Nanobody mutations against the bacterial ribonuclease VapC

The nanobody covers a mostly helical surface of the bacterial ribonuclease VapC, where acidic side chains lie beside a hydrophobic patch and a few basic residues. All structures and outcomes here are computed predictions, untested by experiment.

Target sequence: MAVKHCLDSNVLVYAFSKAPRDAAKARVAREWIAREDWGVTVQVLQEFYVNAVRTPHELGHDDALAMIEEIAGSRPVGVIDLPLMRHALQLKNRYRIAYWDAAVIAGARRLGASVLVSEDLAHGQDYGGVRVLNPFSPA

Starting binder sequence: EVQLVESGGGLVQAGGSLGLSCSASGLTVSKKSIGWYRQAPGKQREFVARIFSSGTALYADTVKGRFTISRDNAKNTVYLQMNSLKPEDTAVYYCSSYNSGGQAYWGQGTLVTVSS

Folding the sequences together gives this model.
């Protein structure tokens, strides 16, 4: 099932931040999660789990698992396979970006998304038909 | 053995309010994520709200601003306060939690009917 947006793991992590300086970002992240026009890949869920259970967030295993299961039950979740990795390697070489960033972009293409929602890549940059939207730095 | 028992459902007029309860046994609500879901006749079950053990709450767009999820750890109970009810909120409401392996526990549900 195609969706317009792919969410990056940092959006999911911000939804749980209790740091006062992140209050606005956490609210924006929760608004994105409430939408129905997005998906993720298994990579995004893996990165979410690892980052969420670490300092400073320290979300418990059960909370992180509950979030993963909620997403998997309600949103498209793209698989990770060798063709996706090959596409990521092409993007990495073409755009000179880190592998894991290229893999998230390839995953967004796999979902049929034209937008990757992420803090970590340049806002507005297009990577082979996937445009980055930083939801925390609107222009 | 985990049991989740919903209560508080009933008939209410549009614009009214209703409070649902989810009483838990076999798990501790302060240490688990508890979610509310609903299923209208002929439709798929849909997410309504979830409170995480961290205290974070998430809501579906369709209920945001009208529904509030909360918990009382002493009573081992999670609540869903539903305000400004609409006929579209008519459904059987279920509470649910996940075990550590990702399998869901479900209650038997409580019917909410919102008349115009």

Residues are numbered sequentially along each chain, not by an antibody scheme. Initially, the binder's CDR2 lies against target Phe16, Asp63 and Met67, while CDR3 meets the helix that includes target His61 and Glu69. Each mutant is made from the working design, the best one so far, and compared with it.

1. Glycine 102 to isoleucine changes a CDR3 residue that grazes target Leu65 and Glu69. The mutation likely disfavors complex formation strongly. No reliable bound arrangement emerges, so the cause is uncertain: the site may lack room for a side chain, or the loop may need glycine's backbone freedom.

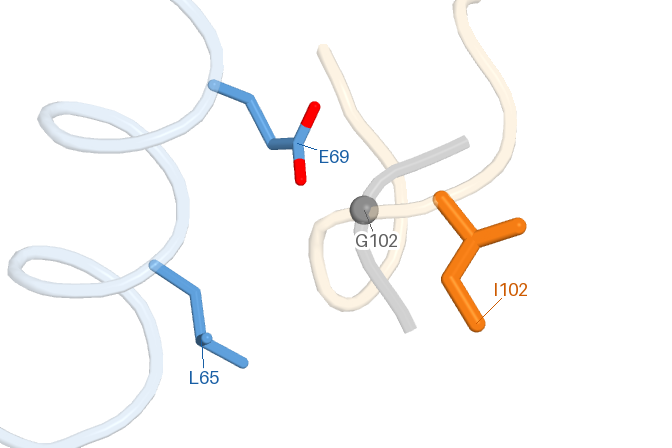
Glycine 102 to isoleucine near target Leu65 and Glu69, with the old residue gray, the new one orange and target residues blue. The close-ups each come from a single predicted structure, whose polar contacts are dashed; the text follows the consensus of the predictions, so the two can differ.

2. Leucine 58 to proline replaces a CDR2 side chain resting on target Arg30 and Met67. Against the target, the proline form is predicted to perform far worse than the working design. Pro58 holds no stable contact, binder Tyr37 and Phe47 stop packing against target Glu70, and binder Ser100 loses its hydrogen bond to target Asp62. Proline may distort the backbone and unsettle the wider interface.

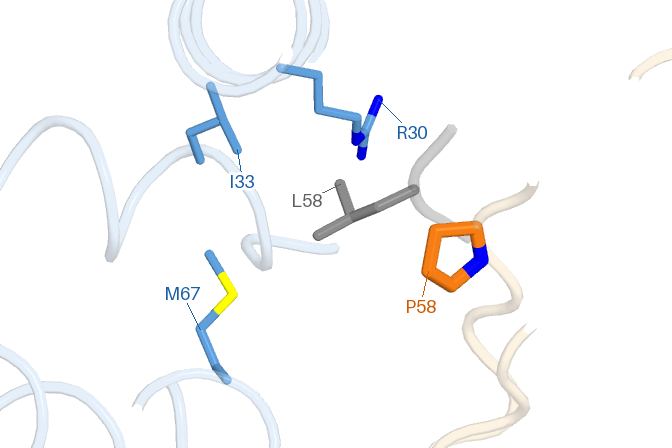
Leucine 58 to proline, with target Arg30, Ile33 and Met67.

3. Threonine 56 to glycine removes a CDR2 side chain that lies against target Phe16. Per the model, this probably lowers affinity sharply. Gly56 only brushes target Lys18. Binder Arg50 replaces Phe52 against target Ala66, binder Leu58 leaves target Arg30, and binder Ser100 loses its bond to target Asp62. Threonine's modest bulk may help seat CDR2.

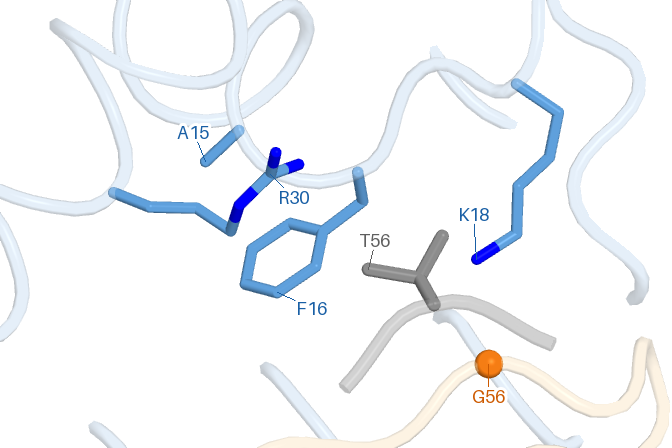
Threonine 56 to glycine, with target Phe16, Lys18 and Arg30.

4. Serine 54 to tyrosine alters a CDR2 residue whose backbone hydrogen-bonds to target Lys18 and Asp63. Complex formation is likely much less favorable. Tyr54 lies against target Phe16, Lys18, Leu59 and Asp63, but the backbone bonds vanish, and binder Phe52, Thr56 and Leu58 each lose packing. The ring seems to make its contacts at its neighbors' expense.

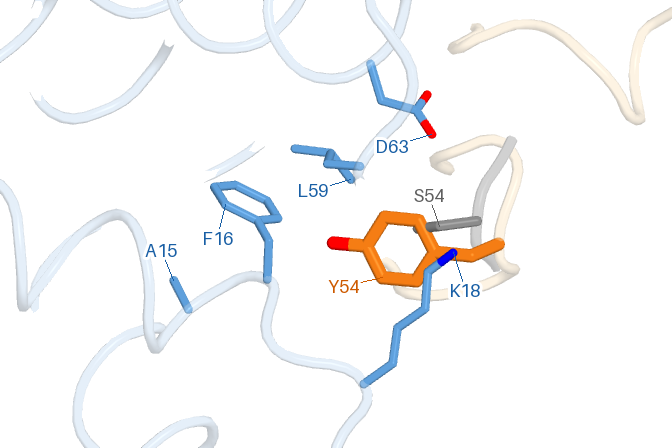
Serine 54 to tyrosine, with target Phe16, Lys18, Leu59 and Asp63.

5. Phenylalanine 52 to leucine replaces the CDR2 ring that nestles among target Phe16, Asp63, Ala66 and Met67. The leucine form is expected to perform far worse than the working design. Leu52 reaches only Asp63 and Met67. Binder Arg50 and Leu58 pick up the vacated partners, while binder Thr56, Leu58 and Ser100 lose earlier contacts. Leucine is probably too small to span this patch.

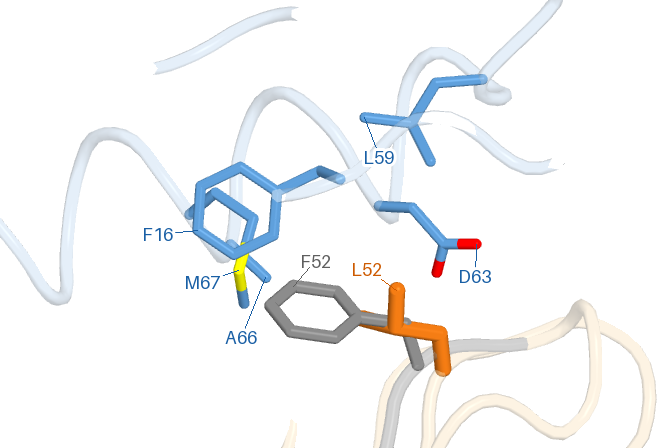
Phenylalanine 52 to leucine, with target Phe16, Asp63, Ala66 and Met67.

6. Glycine 102 to asparagine adds a polar side chain where CDR3 skims target Leu65 and Glu69. Per the model, affinity probably falls steeply. Asn102 finds no lasting partner, and binder Ser100 loses its hydrogen bonds to target His61 and Asp62. This suggests that a side chain here displaces the loop even when it is polar.

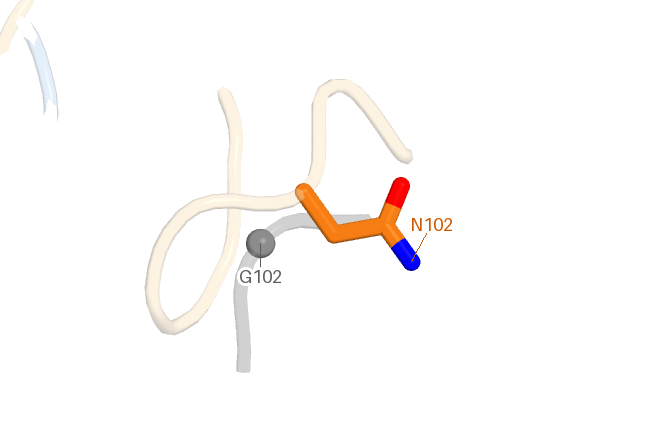
Glycine 102 to asparagine, with the old binder overlaid on the new pose and no target residue near enough to draw.

7. Phenylalanine 52 to valine puts a short, branched side chain in place of the ring contacting target Phe16, Asp63, Ala66 and Met67. This likely disfavors complex formation by a wide margin. The binder cannot be placed with confidence, plausibly because valine covers even less of the patch than leucine.

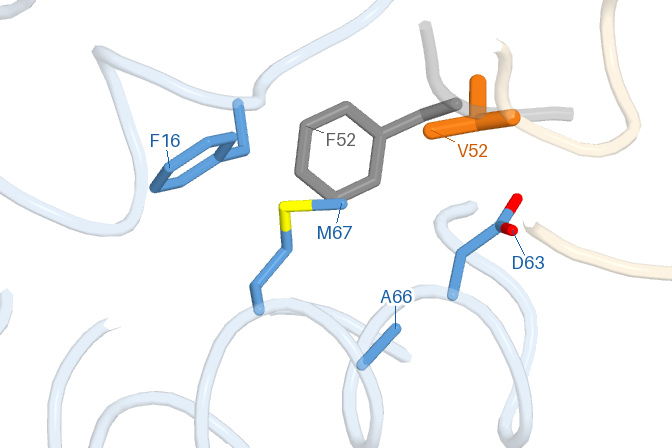
Phenylalanine 52 to valine, with target Phe16, Asp63, Ala66 and Met67.

8. Serine 100 to glycine changes a CDR3 residue that hydrogen-bonds to target His61 through its backbone and to target Asp62 through its hydroxyl. The glycine form is predicted to perform worse than the working design. The backbone bond survives and only the Asp62 bond disappears, suggesting that pairing a hydroxyl with this carboxylate is useful in itself.

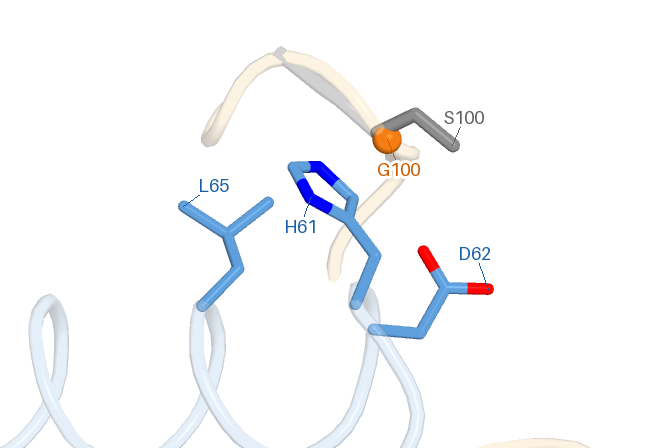
Serine 100 to glycine, with target His61, Asp62 and Leu65.

9. Glycine 102 to histidine introduces a ring where the binder lightly touches target Leu65 and Glu69. Per the model, this probably lowers affinity greatly. There is no dependable pose to inspect, but crowding or a changed loop shape could again be responsible.

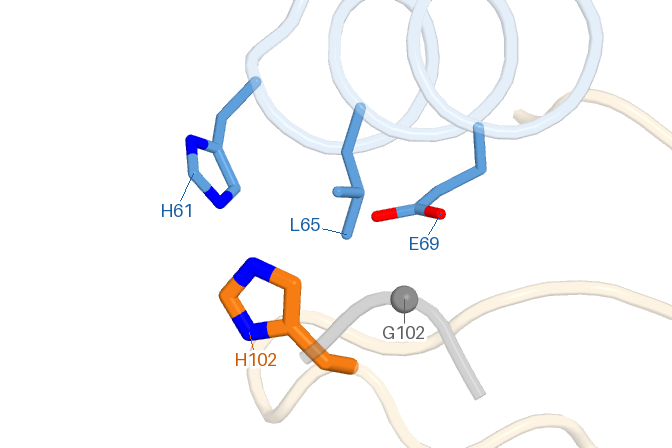
Glycine 102 to histidine, with target His61, Leu65 and Glu69.

10. Glycine 102 to valine places a smaller hydrophobic group at the same glancing contact with target Leu65 and Glu69. It likely disfavors complex formation heavily, and the binder's placement is unresolved. That such different side chains fare alike points to a need for glycine itself.

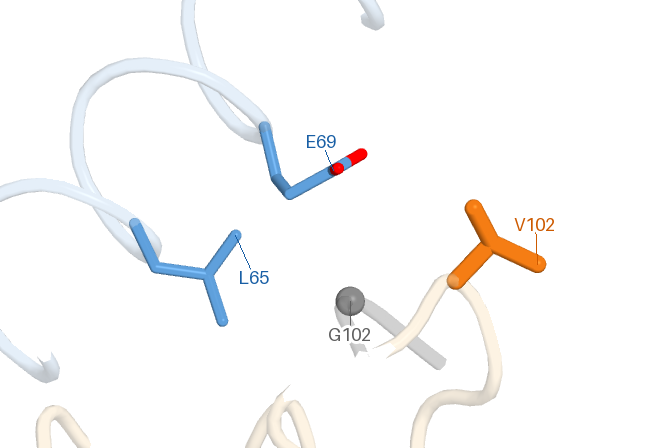
Glycine 102 to valine, with target Leu65 and Glu69.

11. Serine 53 to arginine changes a CDR2 residue that hydrogen-bonds to target Asp63 through both backbone and side chain. The arginine form is expected to perform far worse than the working design. Arg53 keeps only the backbone bond, and binder Ser100 loses its bond to target Asp62. No salt bridge forms, perhaps because arginine is too long to engage a carboxylate so close to the backbone.

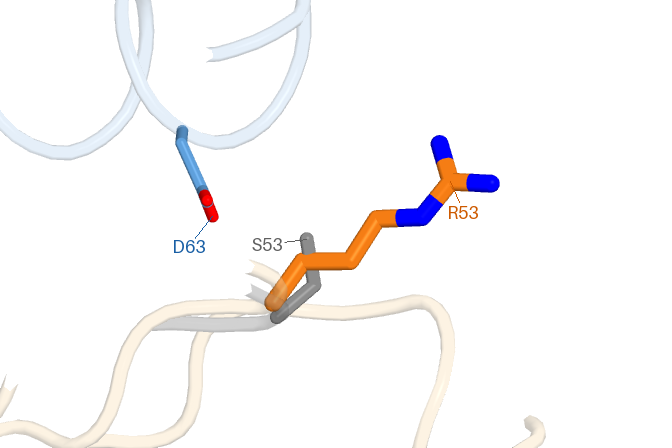
Serine 53 to arginine, with target Asp63.

12. Glycine 55 to phenylalanine adds a ring at a CDR2 position that just reaches target Lys18. Per the model, this probably leaves affinity about the same, and the mutation is not carried forward. Phe55 also only grazes Lys18, so the ring presumably lies clear of the interface.

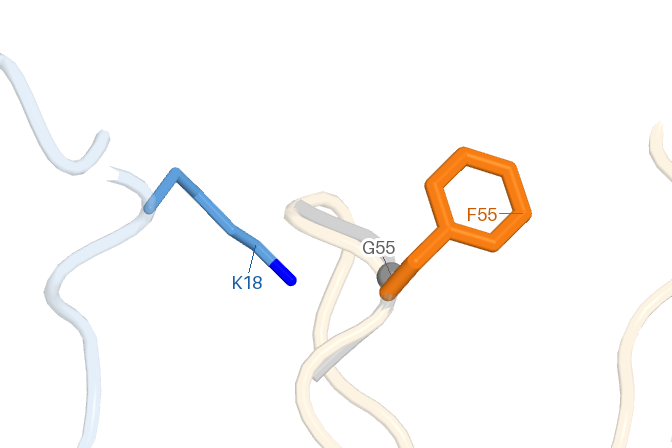
Glycine 55 to phenylalanine, with target Lys18.

13. Phenylalanine 52 to aspartate swaps the ring against target Phe16, Asp63, Ala66 and Met67 for a short acid. Complex formation is likely strongly disfavored. No trustworthy pose results. Aspartate offers little hydrophobic surface and may also repel target Asp63.

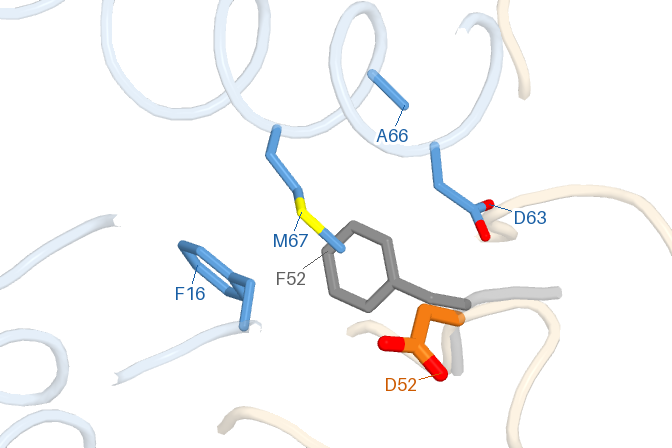
Phenylalanine 52 to aspartate, with target Phe16, Asp63, Ala66 and Met67.

14. Phenylalanine 52 to tyrosine adds a hydroxyl to the ring against target Phe16, Asp63, Ala66 and Met67. The tyrosine form is predicted to perform better and becomes the working design. Tyr52 keeps the same partners, while binder Arg50 and Tyr98 gain packing against target Glu70. The hydroxyl shows no hydrogen bond to the target, so the benefit may come from closer seating of nearby residues.

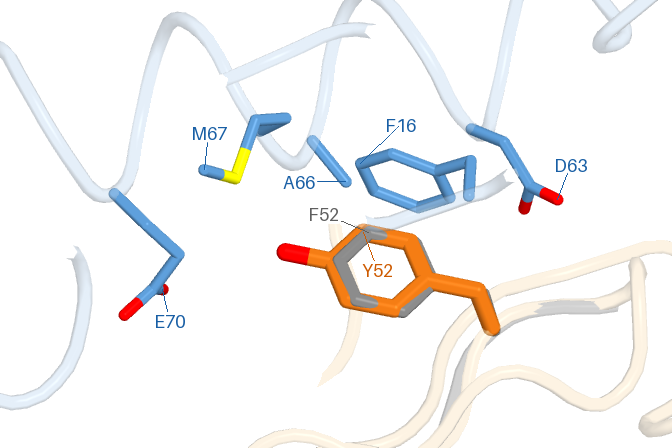
Phenylalanine 52 to tyrosine, with target Phe16, Asp63, Ala66, Met67 and Glu70.

15. Threonine 56 to tyrosine, made in the Tyr52 design, enlarges the side chain resting on target Phe16. Per the model, this probably lowers affinity. Tyr56 spreads over target Ala15, Phe16, Arg30 and Met67, but binder Leu58 loses its contacts with Arg30 and Met67, and binder Asp61 leaves target Ala34. The ring appears to compete for surface that Leu58 already covers.

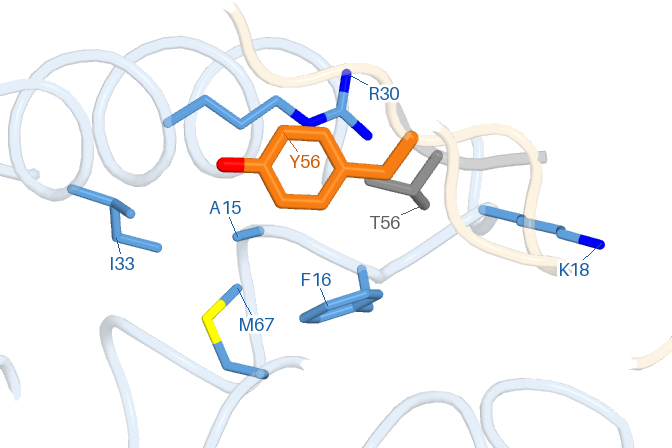
Threonine 56 to tyrosine, with target Ala15, Phe16, Arg30 and Met67.

16. Serine 54 to asparagine changes a residue that, in the Tyr52 design, bonds through its backbone to target Asp63. The mutation likely favors complex formation and joins the working design. Asn54 retains that bond, adds a hydrogen bond to the backbone of target Phe16 and rests against target Leu59. The amide seems long enough to reach new partners without displacing its neighbors as tyrosine does.

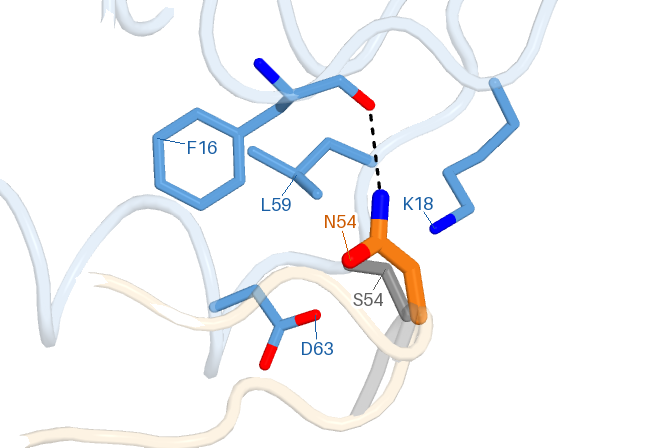
Serine 54 to asparagine, with target Phe16, Lys18, Leu59 and Asp63.

17. Tyrosine 52 to tryptophan enlarges the ring that sits among target Phe16, Asp63, Ala66 and Met67. The tryptophan form is predicted to perform worse than the working design, so tyrosine stays. Trp52 gains a hydrogen bond to the backbone of Asp63 but leaves Ala66, and binder Asn54 loses its contacts with target Leu59 and Asp63. The larger ring probably nudges the loop out of position.

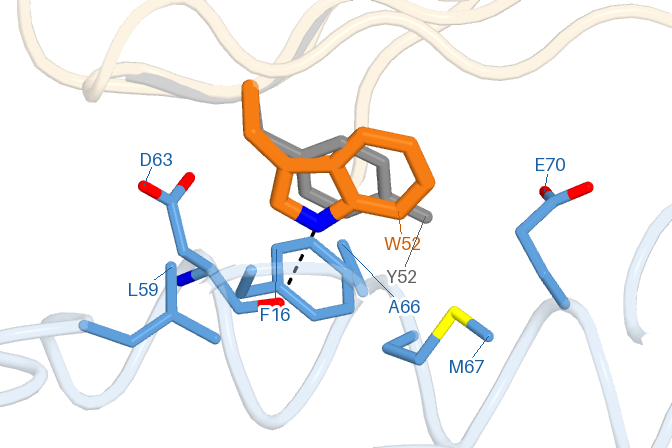
Tyrosine 52 to tryptophan, with target Phe16, Leu59, Asp63, Ala66 and Met67.

The best design overall carries phenylalanine 52 to tyrosine and serine 54 to asparagine. It is predicted to perform far better than the starting binder, and its interface is modelled with confidence.

Final binder sequence: EVQLVESGGGLVQAGGSLGLSCSASGLTVSKKSIGWYRQAPGKQREFVARIYSNGTALYADTVKGRFTISRDNAKNTVYLQMNSLKPEDTAVYYCSSYNSGGQAYWGQGTLVTVSS

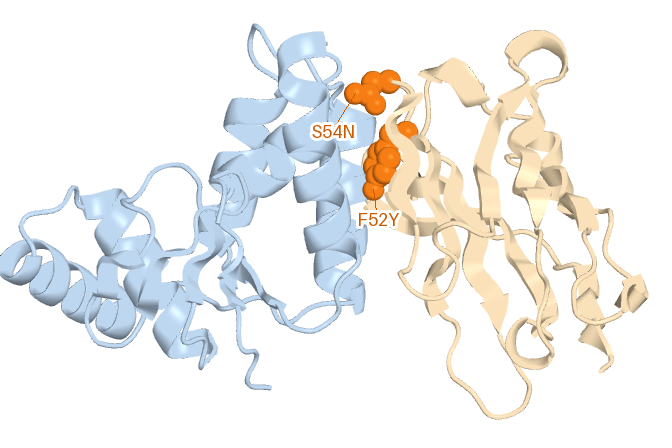
The final complex, with the target pale blue, the binder pale orange and the changed side chains, Tyr52 and Asn54, as orange spheres.

The predictions favor a binder whose CDR2 sets a single aromatic ring at position 52, preferably tyrosine, against target Phe16, Asp63, Ala66 and Met67. Compact polar residues suit the next positions: serine at 53 bonds to target Asp63, and asparagine at 54 links Asp63 with the backbone of target Phe16. Binder Thr56 and Leu58 supply moderately sized packing groups alongside. In CDR3, the predictions favor serine at 100, for its bond to target Asp62, and glycine at 102. Binder Lys32 forms a salt bridge with target Asp62, and binder Tyr37, Arg50 and Tyr98 surround target Glu70, though no mutant tests these positions.

The changes to avoid, by the same predictions, are smaller, acidic or oversized residues at binder position 52, arginine at 53, bulky rings at 54 or 56, glycine at 56 or 100, proline at 58 and a side chain at 102. On this surface, new contacts appear to help when they leave the neighboring ones largely intact.